Biochemist: Our target is an aldehyde-activating protein from Gammaproteobacteria: MQRSASCSCGQLTINVSGEPGFVVACNCLKCQKRTGSVFGVSAYFEDTQVDSVTGNATLFEKVSDSGNLSKRHFCPECGTTVYWQGASLPDKTGIAVGCFSDPNFPEPEMVVWTSSKHGWVTYPDAWLSSDTQEFDRSS

The starting nanobody is: QLQLVESGGGLVQAGGSLRLSCTASGSSKGMGWFRQGPGKEREFVAYIIIFIGDKYYADSVKGRFTISRDNAKNTLYLQMNSLKSEDTAVYYCAAWIRRGVRNELVWGKGTRVTVSS

This is the structural model for those sequences.
């Protein structure tokens, strides 16, 4: 199955094959700023699932508080952040779920950073939740 | 239907160790352990997100319990060290699977752990 995610103006597009490996809703303040909304929803794919990227992207690089480089790709024409990579998740690409324009896109498995969640937002009870995003990563 | 088979529960003295196992009959997006103590609600213990490898622990067990997975055997483990009487509970294996656009949580039958003082 193939899916396309694009910016608001359509010129920056990322094409993927297969299902997302992990889908997450994040309430951290950085995700709120990135989206201009009250949370962000991200889908993660293996880099090998990325078939192509078309159009022009501007790169925003930032070193996280834990020292990991992250790279956001946004459309210079309309400003939409479409996809990103980070050293903390090598060989994977994150994509903004809203850029797929598909209300049937797979739902999140987990909601994180609920400590900064807006009080009027609720998520399904079946989802795992975390007040903060503290992980013990396996390598 | 995905099936989860737990083992390794039992009686152990405080300060002791136990290793729980859970074998899954198929693939899942993540697996974890929950527990229910006497007169308490079921609570989260530990979880592993298979796609990214991240492990997640409740504060009450951090540093004492270790979650791990043998991908070849579809087997989840919980190594429980420095056990306390407060760890007495029925321990449930759980797995998340995707059904269409929804995720479904599947539960094992549980294995009892009793920590004596």
């Amino acid at each position: 199955m193939q899916r396309s995610a694009s910016c608001s103006c359509g010129q920056l597009t990322i094409n993927v094959s297969g299902e997302p490996g992990f889908v997450v809703a994040c309430n951290c303040l950085k995700c709120q700023k990135r989206t201009g909304s009250v949370f962000g929803v991200s889908a993660y794919f293996e880099d090998t699932q990325v078939d192509s990227v078309t159009g022009n992207a501007t790169l925003f690089e930032k070193v996280s508080d834990s020292g990991n480089l992250s790279k956001r790709h946004f459309c210079p024409e309309c400003g939409t952040t479409v996809y990103w990579q980070g050293a903390s998740l090598p060989d994977k690409t994150g994509i903004a779920v809203g850029c797929f324009s598909d209300p049937n896109f797979p739902e999140p498995e987990m909601v994180v950073w609920t400590s900064s969640k807006h009080g009027w937002v609720t998520y399904p009870d079946a989802w795992l939740s975390s007040d903060t995003q503290e992980f013990d990563r396996s390598s | 239907q995905l099936q989860l088979v737990e083992s390794g529960g039992g009686l152990v003295q405080a300060g002791g160790s136990l290793r729980l196992s859970c074998t899954a009959s198929g693939s899942s997006k993540g697996m974890g352990w929950f527990r229910q103590g006497p007169g308490k609600e079921r609570e989260f213990v530990a979880y592993i997100i298979i796609f990214i490898g991240d492990k997640y622990y409740a504060d009450s067990v951090k540093g004492r319990f270790t979650i791990s997975r043998d991908n070849a055997k579809n087997t989840l483990y919980l190594q429980m060290n420095s056990l306390k009487s407060e760890d007495t509970a029925v321990y449930y294996c759980a797995a998340w699977i995707r059904r269409g656009v929804r995720n479904e949580l599947v539960w094992g039958k549980g294995t009892r752990v009793t920590v004596s003082s």

How does it sit, numbering each chain sequentially?

Structural biologist: Binder residues 49 to 52 lie around target F22, while binder 101 to 103 follow the target loop containing E107. All the structures and binding changes here are computed predictions, not observations.

Biochemist: The first candidate has Y to E at position 47 and D to A at 54. Y47 touches target L128; D54 touches target F135 and pairs with R137. How is the favourability of binding affected?

Structural biologist: It is predicted to fall. E47 still touches target L128, but A54 loses both partners. The missing salt bridge may matter, though the two replacements aren't separated.

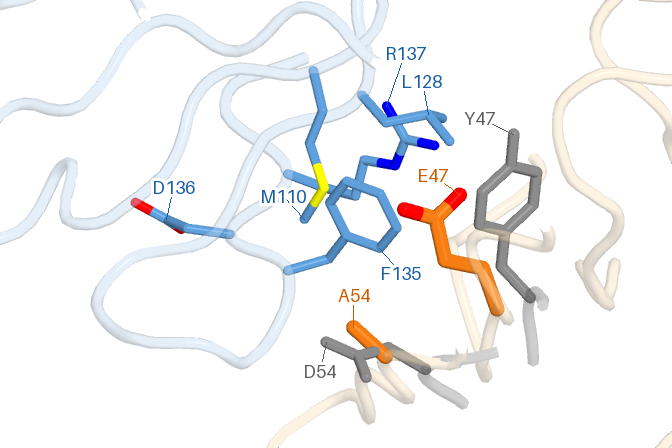
Y to E at 47 and D to A at 54 near target L128, F135 and R137, with old side chains gray, new ones orange and target residues blue. These views use one predicted model apiece and draw its polar contacts as dashes; only those that persist from model to model count as bonds in the text.

Biochemist: Take K to R at 29 and N to T at 103. K29 contacts target G21 and E109; N103 hydrogen-bonds to target E107 and P108. Is that worth pursuing?

Structural biologist: Yes, predicted binding improves, so this becomes the template we build on. T103 keeps those bonds and rests against target E107 and W127. R29 loses the salt bridge to target E109 but adds a bond to P20's backbone. Threonine's methyl group may improve the fit, but either replacement could be responsible.

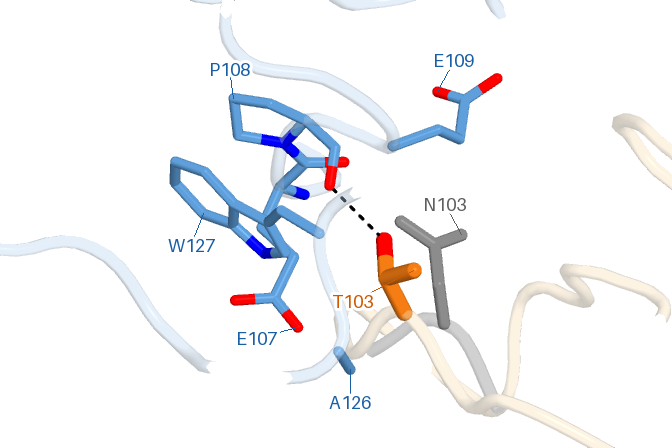
N to T at 103, with target E107, P108 and W127.

Biochemist: Binder I49 lies against target F22 and M110. Would I to K there hurt the grip?

Structural biologist: Yes, predicted binding weakens greatly. Lysine keeps only target F22, and its charge probably suits this hydrophobic patch poorly.

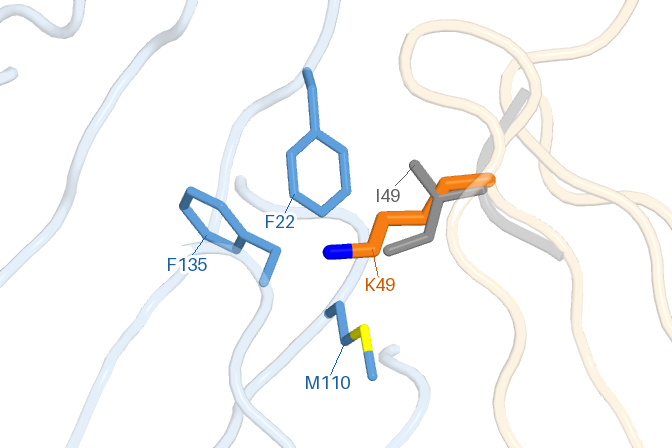
I to K at 49, with target F22, M110 and F135.

Biochemist: Binder T103 contacts target E107, P108 and W127. Tighter or looser after T to F?

Structural biologist: Looser, as modelled. The ring touches target E107, P108 and E109, but the W127 contact and the hydrogen bonds to the target backbone go. Asparagine and threonine both make those bonds, suggesting a need for a small polar side chain.

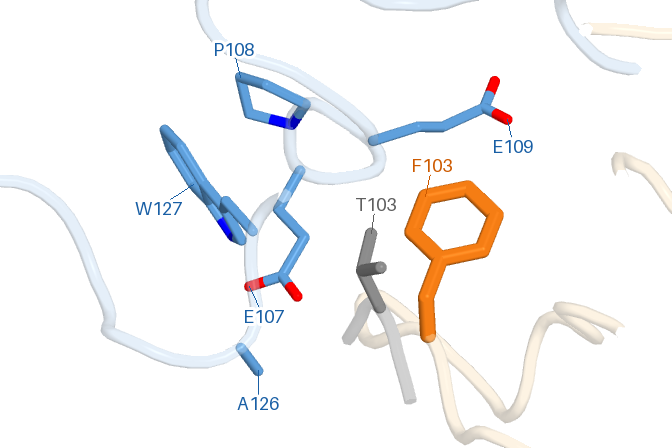
T to F at 103, with target E107, P108, E109 and W127.

Biochemist: What about I to R at 49, beside target F22 and M110, with K to N at 55, whose backbone bonds to target D136? How does binding fare?

Structural biologist: Its predicted favourability drops sharply. The binder can't be placed reliably, so there are no contacts to interpret. The lysine result makes charge at 49 a suspect, though N55 may contribute.

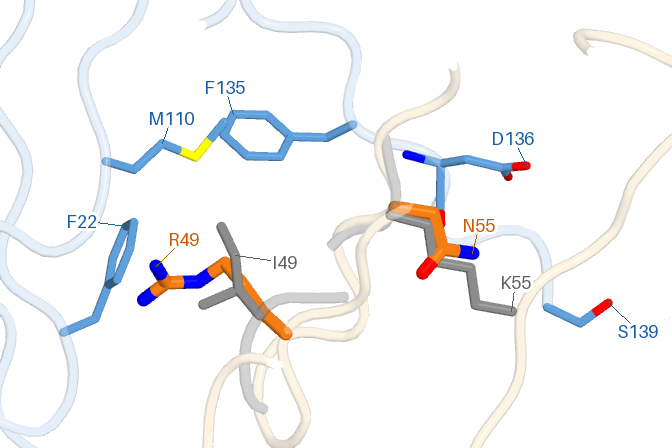
I to R at 49 and K to N at 55, overlaid on the template's pose, with target F22, M110 and D136.

Biochemist: Binder V101 touches target N104 and bonds to E107, backbone to backbone. Is V to Q worth pursuing?

Structural biologist: Not for binding, which is predicted to stay about level, so valine remains. Glutamine keeps both contacts, and a backbone bond presumably depends little on the side chain.

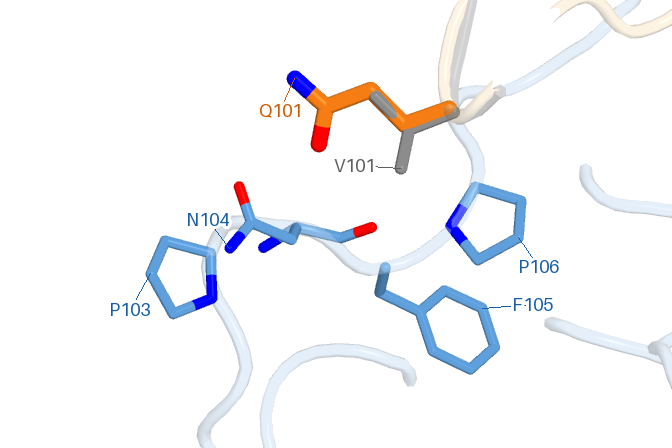
V to Q at 101, with target N104, F105 and P106.

Biochemist: Next is F to G at 51 with G to R at 53. F51 nestles among target G21, F22, Y44, F45, E46 and K92; G53 has no lasting partner. Would that hurt the grip?

Structural biologist: Yes, severely, by prediction. Neither new residue holds a contact, and binder I52 loses target L89. Removing the ring is the likely cause, although the arginine's effect isn't isolated.

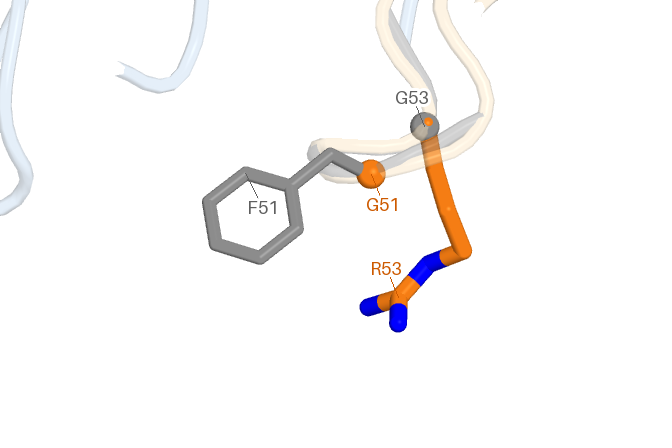
F to G at 51 and G to R at 53, with the old binder overlaid on the new pose.

Biochemist: Tighter or looser with only F to I at 51, in that same pocket?

Structural biologist: Much looser, the prediction says. Isoleucine reaches only target G21, and binder D54 loses its salt bridge to target R137. Being hydrophobic seems insufficient without the ring's reach and flat shape.

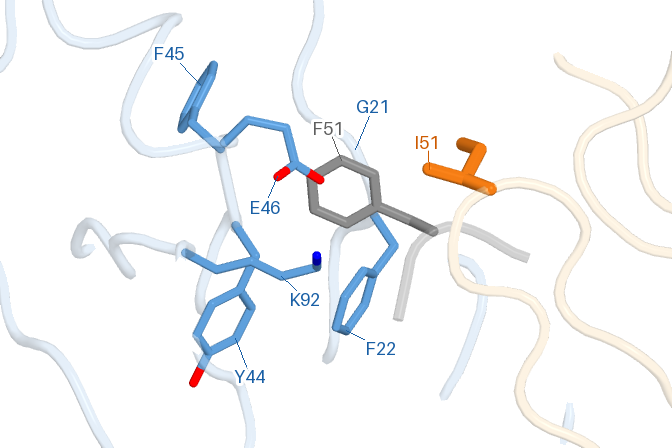
F to I at 51, with target G21, F22, Y44 and K92.

Biochemist: Consider F to K at 51 with R to K at 98, where arginine touches target P106 and pairs with E109. What happens to the favourability of binding?

Structural biologist: It is computed to fall steeply, and no dependable bound arrangement emerges. I suspect losing the ring again, but have no contacts to confirm it.

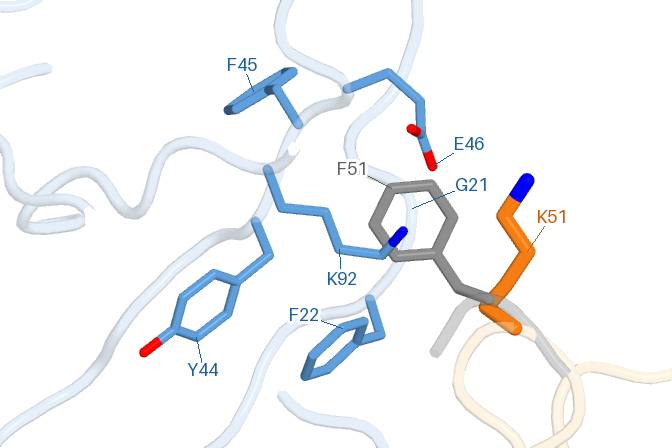
F to K at 51, with target F22, Y44, E46 and K92.

Biochemist: Binder I52 touches target F22, L89 and K92. Is I to L worth taking further?

Structural biologist: Not for predicted binding; it's about the same, and the template stands. Leucine keeps target F22 and L89 while losing K92, apparently doing a similar job with similar bulk.

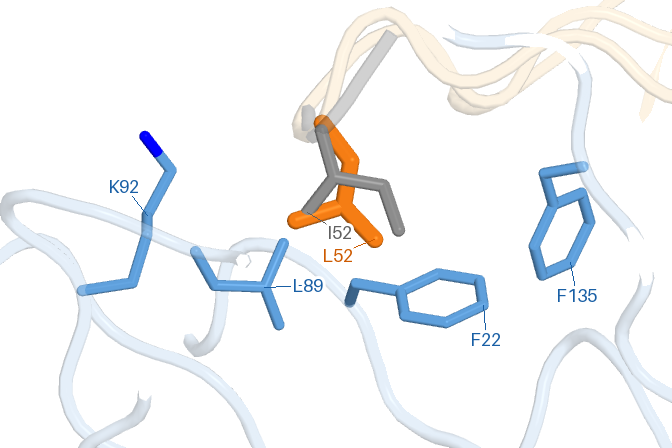
I to L at 52, with target F22, L89 and K92.

Biochemist: Would R to K at 98 alone, beside target P106 and E109, hurt the grip?

Structural biologist: No, binding is expected to hold steady, and the template keeps arginine. Lysine loses target P106 but retains the E109 salt bridge and bonds to E107's backbone. Either positive residue seems adequate, which points to position 51 as the trouble in the double-lysine candidate.

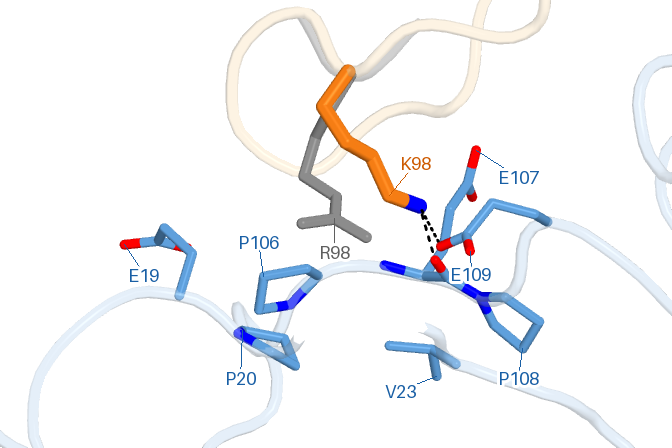
R to K at 98, with target P106, E107 and E109.

Biochemist: Back to binder I52, against target F22, L89 and K92. Tighter or looser after I to F?

Structural biologist: Tighter in the prediction, making this the template. F52 keeps those partners and adds target Y44, F135 and R137. The ring probably fills space that isoleucine and leucine leave open, outweighing binder R29's lost bonds to target P20 and G21.

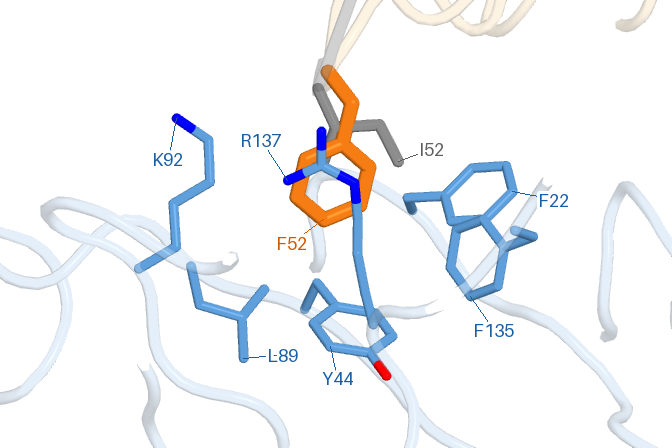
I to F at 52, with target F22, Y44, L89, F135 and R137.

Biochemist: Binder F51 still occupies its pocket by target F22 and Y44. How does F to L at 51 affect favourability?

Structural biologist: It goes down, as computed. Leucine touches only target G21. Binder F52 gains target G21 and E46 but gives up F135 and R137, so it may partly cover the vacancy at the expense of its own contacts.

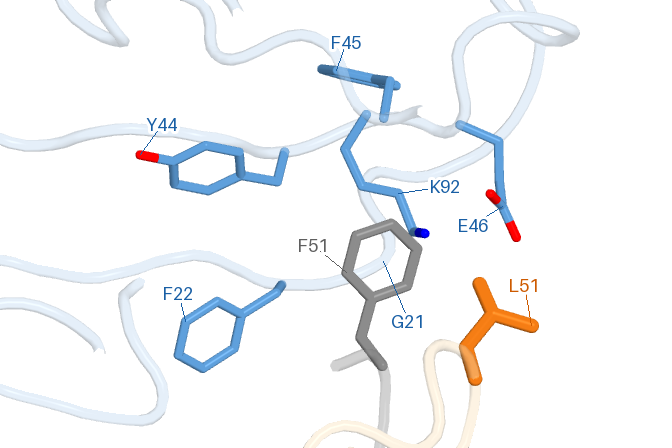
F to L at 51, with target G21, F22, Y44 and E46.

Biochemist: Now R to K at 29 and G to I at 30. R29 touches target E109, while G30 makes no consistent contact. Is that candidate worth pursuing?

Structural biologist: Yes, it is predicted to bind better and becomes the template. I30 meets target F22, E109, M110 and L128. K29 keeps target E109 and bonds to P20's backbone, and binder Y47 gains a bond to target Q133. Isoleucine plausibly fills a gap, though it can't take sole credit.

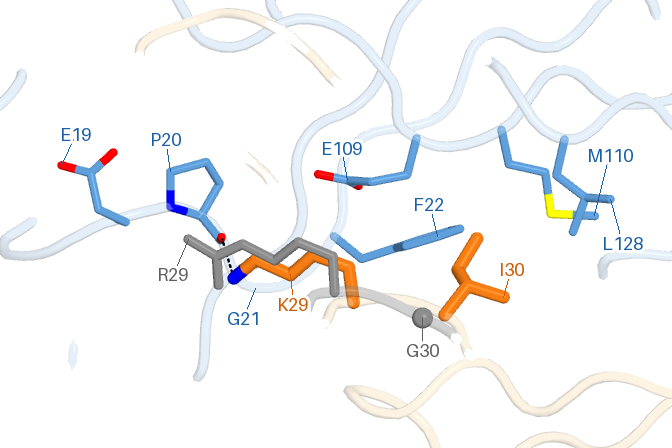
R to K at 29 and G to I at 30, with target P20, F22, E109, M110 and L128.

Biochemist: Would I to Y at 30, in that spot, hurt the grip when combined with F to I at 52, whose ring spans target F22 to F135?

Structural biologist: Yes, predicted binding is far weaker, with no trustworthy placement to inspect. Isoleucine at 52 already fares worse than phenylalanine, and tyrosine may be too bulky at 30, but their shares are unknown.

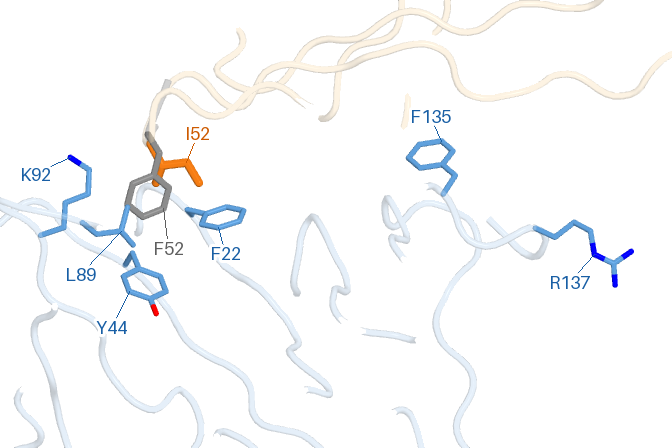
F to I at 52, with target F22, Y44, L89 and F135.

Biochemist: Which design comes out best overall?

Structural biologist: The one carrying G to I at 30, I to F at 52 and N to T at 103, with lysine back at 29. Its interface is confidently modelled, and its predicted binding is far better than the start's: QLQLVESGGGLVQAGGSLRLSCTASGSSKIMGWFRQGPGKEREFVAYIIIFFGDKYYADSVKGRFTISRDNAKNTLYLQMNSLKSEDTAVYYCAAWIRRGVRTELVWGKGTRVTVSS

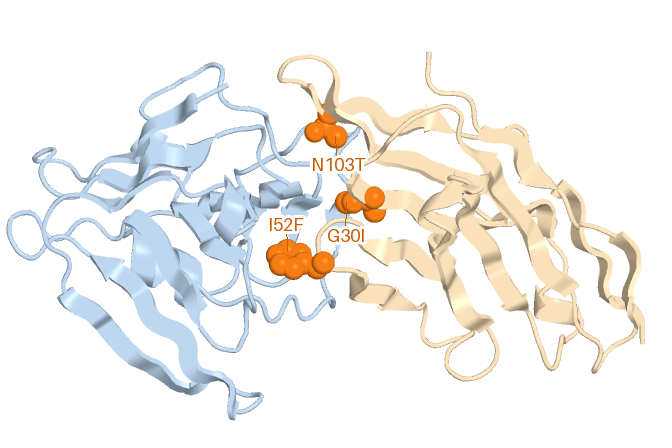
The final complex, with the target pale blue, the binder pale orange and side chains differing from the start as orange spheres.

Biochemist: So what does this target want from a binder?

Structural biologist: The predictions favor a hydrophobic cluster around target F22: phenylalanines at binder 51 and 52, with isoleucines at 49 and probably 30. Along the target's E107 loop, they favor a small hydrogen-bonding residue such as threonine at binder 103, while accepting arginine or lysine at 98 and valine or glutamine at 101. They also favor keeping binder Y47 and D54, assessed only together. They argue against positive charge at 49, losing the ring at 51, and a bulky aromatic at 103 or possibly 30.